The surface that this binder covered on its target, a bacterial DUF5659 domain-containing protein, consisted mainly of a short strand and the helix after it, where aromatic side chains lay among positively charged ones. The binder was a 70-residue miniprotein.

Target sequence: MENKNHTPEDYKYIPLDDPAFVFTTYDLGCSAALLCGGFELLSLNKENPHKSLFVFRRADGIDDVVDLYWSDRLEVKARSFFDSIKALKNRLYSSD

Starting binder: SAEDAADARYVVPARTFLREYNRFKRIIKRLLGAPVPPEEEEDLDYKTLFPALEDAIFELHMRYLRAKNQ

All structures and changes in binding described here were computed, and none was checked by experiment. Each mutant was made from, and compared with, the incumbent, meaning the best design up to that point.

The first mutant had phenylalanine in place of Tyr46 and asparagine in place of Lys47, both in a binder loop. The tyrosine had rested against target Lys89 and Tyr93, while the lysine had touched Tyr93 and formed a salt bridge with target Asp96. The pair was predicted to be strongly affinity-reducing. The binder shifted, bringing Phe46 to target Arg79 and Phe82 and Asn47 to Arg79. Salt bridges from binder Arg15, Glu54 and Asp55 were lost, probably outweighing the new contacts.

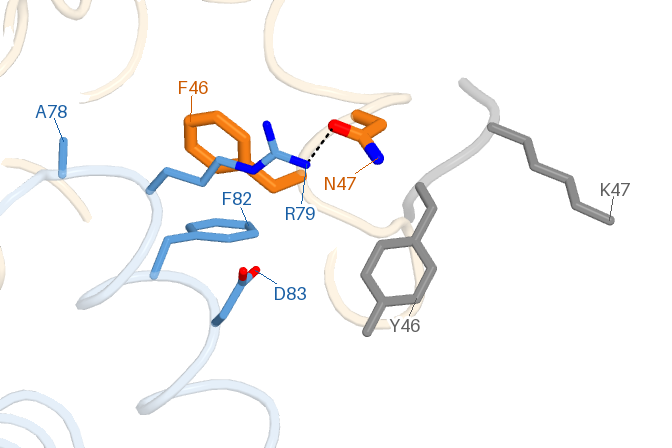
Phenylalanine in place of Tyr46 and asparagine in place of Lys47, with the old binder overlaid on the new pose; old side chains are gray, new ones orange, and target Ala78, Arg79, Phe82 and Asp83 blue. These views use one predicted model apiece and draw its polar contacts as dashes; the description keeps to bonds found in a majority of the models.

Phenylalanine in place of Tyr46 was then tried alone, removing the hydroxyl from the ring beside target Lys89 and Tyr93. With this mutation, predicted binding stayed about where it was. The ring still met Tyr93, suggesting that the hydroxyl mattered little in this background. The starting design remained the incumbent.

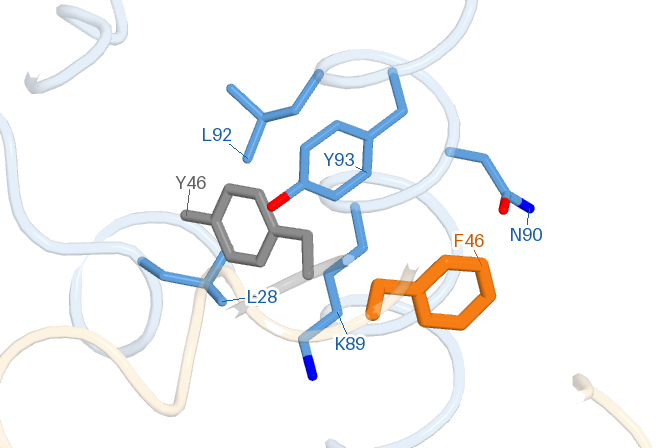
Phenylalanine in place of Tyr46, near target Lys89, Asn90 and Tyr93.

Valine in place of Pro13 altered the binder's strand, where proline had only grazed target Asp72, Leu74 and Glu75. What this produced was far weaker predicted binding. The complex could not be modeled with confidence, and the sparse contacts of proline did not explain the loss.

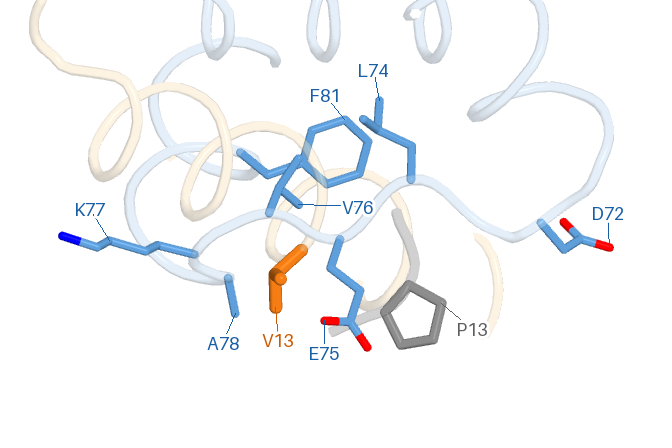
Valine in place of Pro13, overlaid on the earlier pose near target Asp72, Leu74 and Glu75.

Asparagine in place of Lys47, the partner of target Tyr93 and Asp96, was combined with alanine in place of Phe58, whose ring on the binder's third helix had covered target Ala78, Arg79 and Phe82. The computed binding outlook was negative. In a shifted pose, Asn47 hydrogen-bonded to Arg79 and Ala58 made no lasting contact. A methyl group presumably could not fill the ring's space, although either mutation might have been responsible.

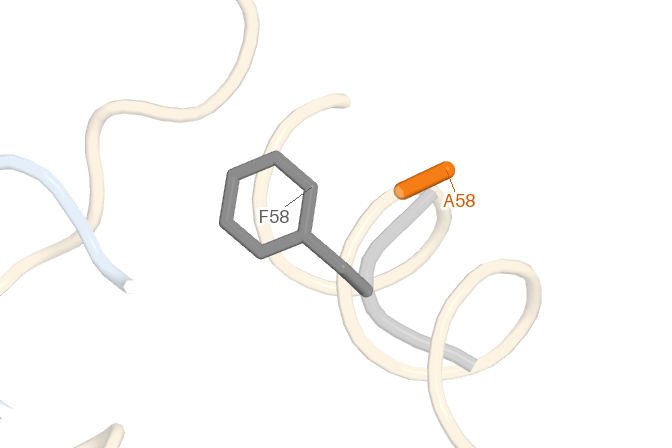
Alanine in place of Phe58, with the old binder overlaid on the new pose and no target residue near enough to draw.

Another mutant carried phenylalanine in place of Thr16, a second-helix residue that had brushed target Asp72, and isoleucine in place of Lys47, beside target Tyr93 and Asp96. Together they pushed predicted binding downward. Neither new side chain settled against the target, and the binder moved, losing packing by its Val12 and Leu18. The added hydrophobic surface apparently found no partner.

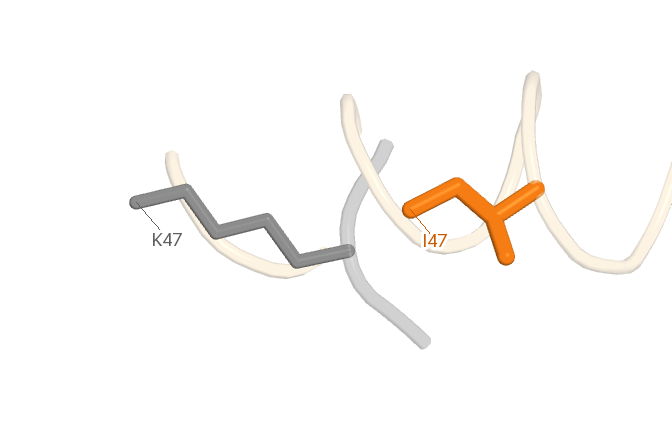
Isoleucine in place of Lys47, with the old binder overlaid on the new pose and no target residue within drawing range.

Glutamate in place of Asp55 lengthened a third-helix side chain that had formed a salt bridge with target Lys86. The modeled complex suggested tighter binding than the incumbent's. Glu55 paired with both Arg79 and Lys86 of the target. The extra methylene probably supplied enough reach to offset the approach to negatively charged target Asp83. This mutant became the incumbent.

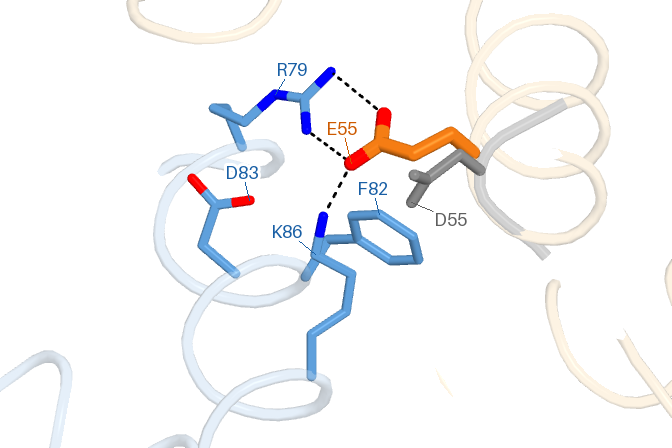
Glutamate in place of Asp55, near target Arg79, Phe82, Asp83 and Lys86.

Glutamine in place of Leu18 came with isoleucine in place of Glu54. The leucine, on the second helix, had lain against target Phe81; the glutamate, on the third, had touched target Phe82 and paired with Lys89. The prediction classed the pair as strongly affinity-reducing. Gln18 still met Phe81, but Ile54 held no stable contact and the pose shifted. Losing a salt bridge and putting an amide on a hydrophobic patch may both have contributed.

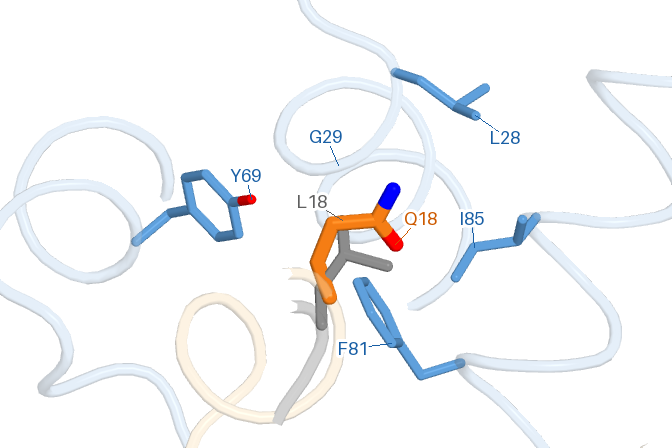
Glutamine in place of Leu18, near target Tyr69, Phe81 and Ile85.

Phenylalanine in place of Tyr46 was tried in the Glu55 background, where the tyrosine had hydrogen-bonded to target Asn90 besides touching Lys89 and Tyr93. Here, predicted binding got much worse. Phe46 had no persistent partner, binder Arg15 lost its salt bridge, and binder Asp43 left target Leu28. The hydroxyl, dispensable earlier, seemed to help anchor the loop in this incumbent.

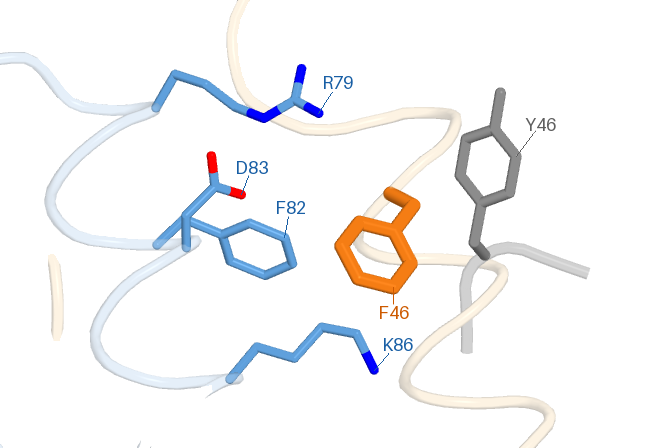
Phenylalanine in place of Tyr46, with the old binder overlaid on the new pose near target Arg79, Phe82, Asp83 and Lys86.

Lysine in place of Tyr46 and tyrosine in place of Phe58 changed the rings facing, respectively, target Lys89, Asn90 and Tyr93 and target Ala78, Arg79 and Phe82. The result was far weaker computed binding. The binder moved, and neither new residue stayed engaged. Putting a positive charge where a loop anchor had met Lys89 was a plausible cause, though it was not isolated.

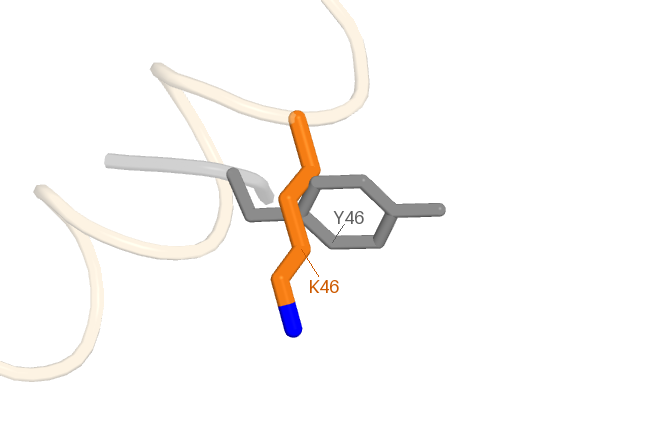
Lysine in place of Tyr46, with the old binder overlaid on the new pose and no target residue close enough to show.

Tyrosine in place of Leu49 changed a loop residue that had made no consistent contact with the target. The predicted outlook for binding was positive. Tyr49 lay against target Lys89 and Tyr93 and hydrogen-bonded to Asn90, although binder Glu54 lost its packing against target Phe82. A long side chain with a polar tip appeared to suit this partly polar patch. The mutation was carried forward with Glu55.

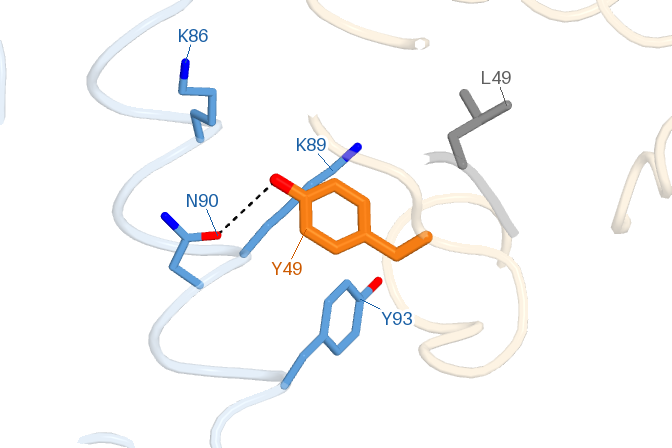
Tyrosine in place of Leu49, with the old binder overlaid on the new pose near target Lys86, Lys89, Asn90 and Tyr93.

Leucine in place of Pro13 was paired with valine in place of Leu44. The proline had skimmed target Asp72, Leu74 and Glu75, while the loop leucine had touched target Lys51 and made a backbone hydrogen bond to Tyr93. The pair drove predicted binding sharply downward. No reliable pose emerged, so contacts could not apportion the loss, though the earlier valine mutant made position 13 a suspect.

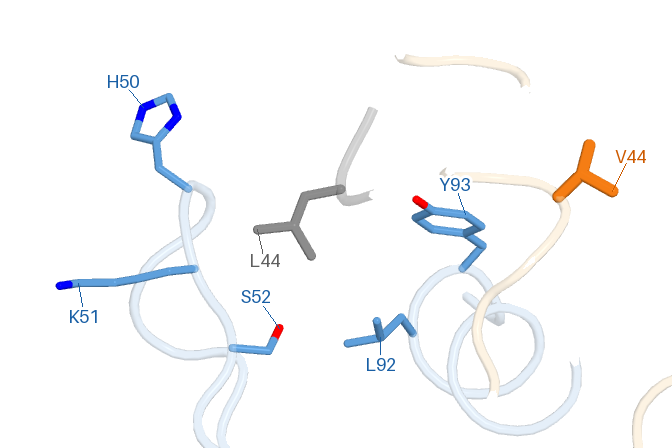
Valine in place of Leu44, overlaid on the earlier pose near target His50, Lys51 and Tyr93.

Asparagine in place of Phe50, a loop residue without a regular target partner, accompanied arginine in place of Glu59, which had formed a salt bridge from the third helix to target Arg79. The model suggested that the pair tightened binding. Asn50 also lacked a partner, Arg59 sat near the like-charged Arg79, and binder Tyr46 gained packing against target Pro49. These contacts did not readily explain the gain, and neither mutation could be credited alone. Both entered the incumbent.

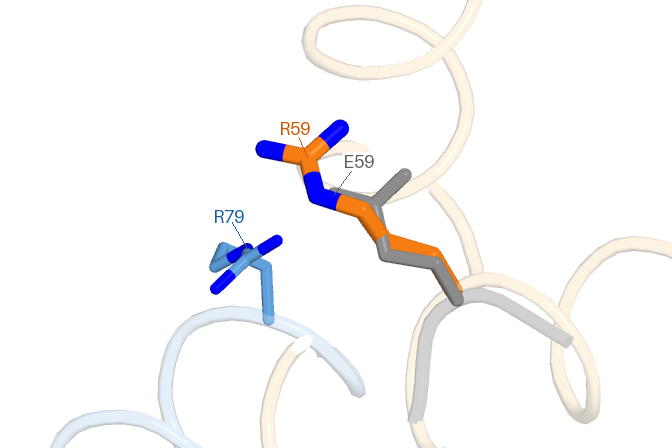
Arginine in place of Glu59, near target Arg79.

Tyrosine in place of Phe58, by itself, added a hydroxyl to the ring over target Ala78, Arg79 and Phe82. It was predicted to be roughly affinity-neutral and was not kept. Tyr58 preserved the packing and hydrogen-bonded to the Arg79 backbone, a bond that perhaps only repaid the cost of taking the hydroxyl out of water.

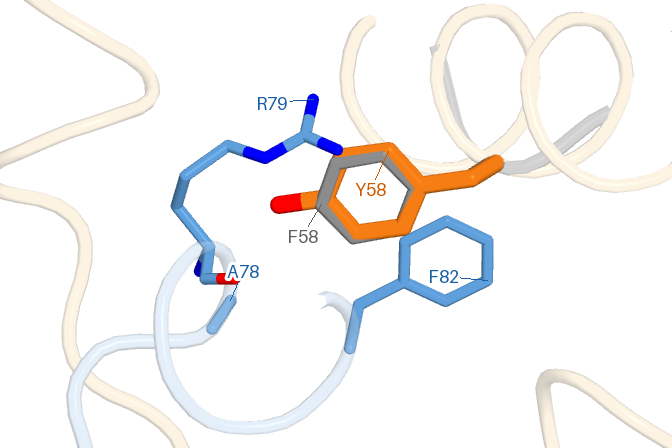
Tyrosine in place of Phe58, near target Ala78, Arg79 and Phe82.

Histidine in place of Thr16 changed a residue in glancing contact with target Asp72. For this mutant, computed binding stayed about level, and the incumbent stood. His16 likewise only brushed Asp72, although binder Arg19 gained a salt bridge there. Position 16 seemed too peripheral to offer much.

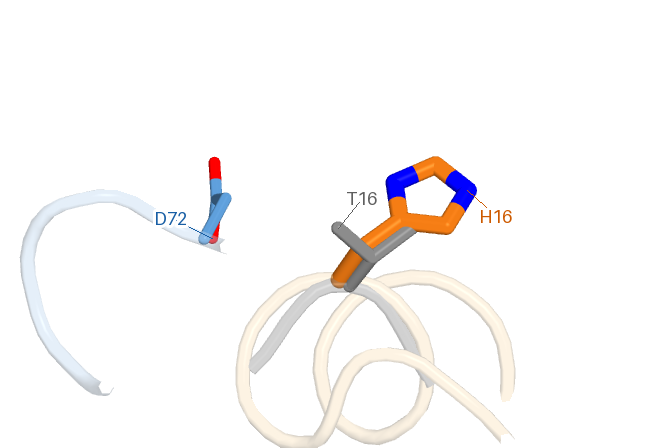
Histidine in place of Thr16, near target Asp72.

Glutamate in place of Tyr46 removed a ring that now touched target Pro49 and Tyr93 and hydrogen-bonded to the Pro49 backbone. What it produced was essentially unaltered predicted binding, and it was not retained. Glu46 met Tyr93 but approached the like-charged target Asp96, while binder Asp43 paired with target Lys89. With binder Tyr49 now holding target Asn90, the loop may have depended less on position 46.

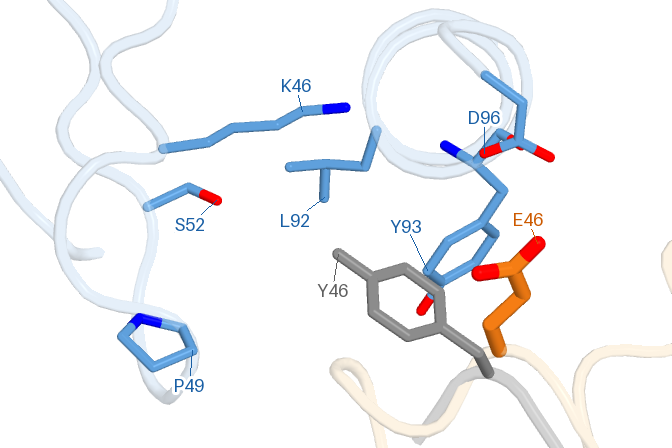
Glutamate in place of Tyr46, near target Pro49, Tyr93 and Asp96.

Isoleucine in place of both Tyr46 and Phe58 removed the rings that had met target Pro49 and Tyr93 and target Ala78, Arg79 and Phe82. The modeled binding outlook was unfavorable. Ile46 kept only Tyr93, and Ile58 only Phe82. Since position 46 had just tolerated glutamate, reduced coverage at position 58 was the likelier, though unproven, cause.

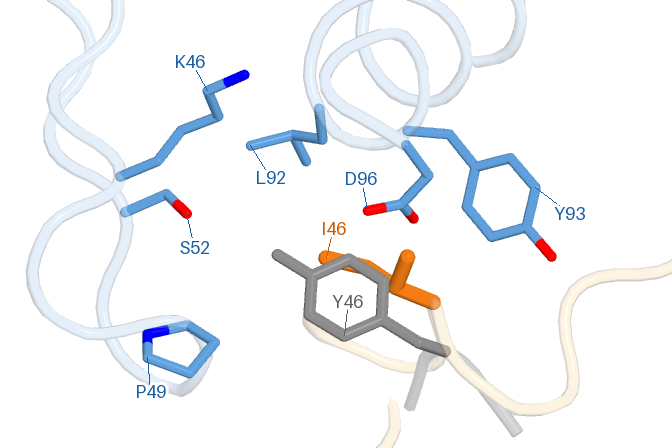
Isoleucine in place of Tyr46, near target Pro49, Leu92 and Tyr93.

Phenylalanine in place of Tyr10, a loop residue hydrogen-bonded backbone to backbone with target Ala78, came with arginine in place of Tyr49, the partner of target Lys89, Asn90 and Tyr93. The pair scarcely moved predicted binding and was not adopted. Both positions kept those contacts. The backbone bond presumably needed no hydroxyl, and arginine, like tyrosine, offered a long body with a hydrogen-bonding tip.

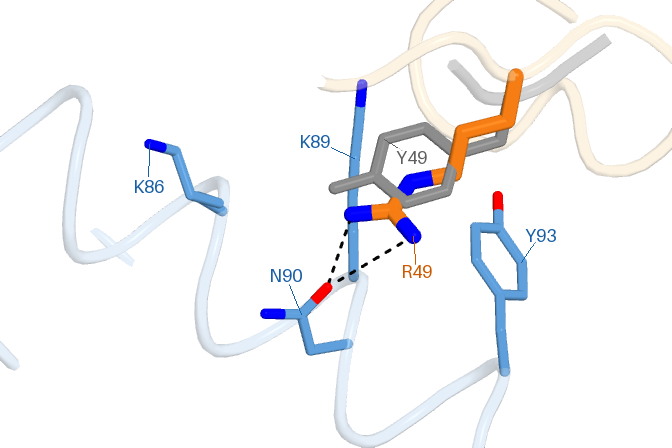
Arginine in place of Tyr49, near target Lys86, Lys89, Asn90 and Tyr93.

Arginine in place of Pro13 revisited the strand position that had lightly touched target Asp72, Leu74 and Glu75. The modeled complex suggested no appreciable change in binding, and proline stayed. Arg13 lay against Asp72, which gained hydrogen bonds from binder Thr16 but lost its salt bridge with binder Arg15. Proline was therefore not essential; this acidic neighborhood may simply have suited arginine better than valine or leucine.

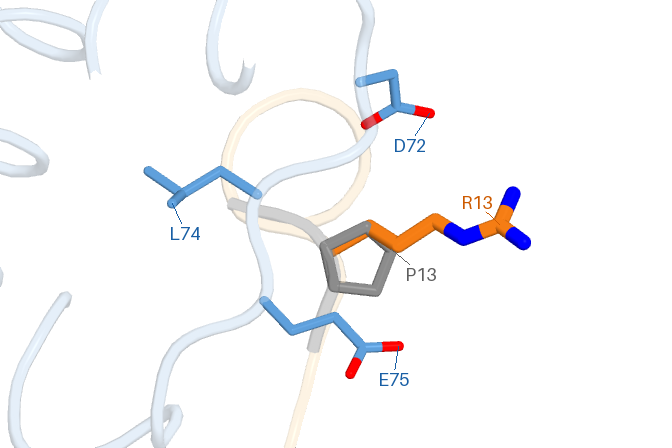
Arginine in place of Pro13, near target Asp72, Leu74 and Glu75.

The best design overall had tyrosine in place of Leu49, asparagine in place of Phe50, glutamate in place of Asp55 and arginine in place of Glu59. Its interface was modeled with confidence, and its predicted binding was far better than the starting binder's.

Best design: SAEDAADARYVVPARTFLREYNRFKRIIKRLLGAPVPPEEEEDLDYKTYNPALEEAIFRLHMRYLRAKNQ

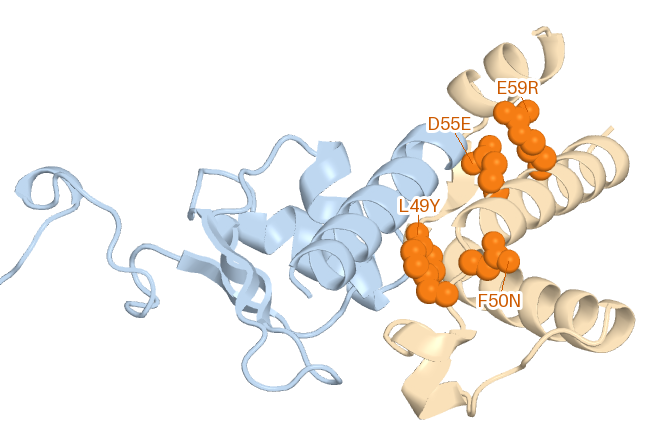
The whole final complex, with the target pale blue, the binder pale orange and the side chains that differ from the start as orange spheres.

Taken together, the predictions favored a binder that paired its backbone, at Tyr10, Val12 and Ala14, with the target's strand and flanking residues, and covered target Phe81 and Phe82 with Phe17, Leu18, Tyr21 and an aromatic ring at position 58. Around this core they favored glutamate at 55, reaching target Arg79 and Lys86, and a long hydrogen-bonding side chain at 49, tyrosine or apparently arginine, against target Lys89, Asn90 and Tyr93. The best design also kept the salt bridge from Glu54 to target Lys89, while Asn50 and Arg59 were supported only as a pair.

The predictions argued against valine, and possibly leucine, at binder position 13, and against removing the Tyr46 hydroxyl while it held target Asn90. On the weaker evidence of combined mutations, they also disfavored aliphatic residues at 58, replacing Lys47, and giving up Leu18 and Glu54 together.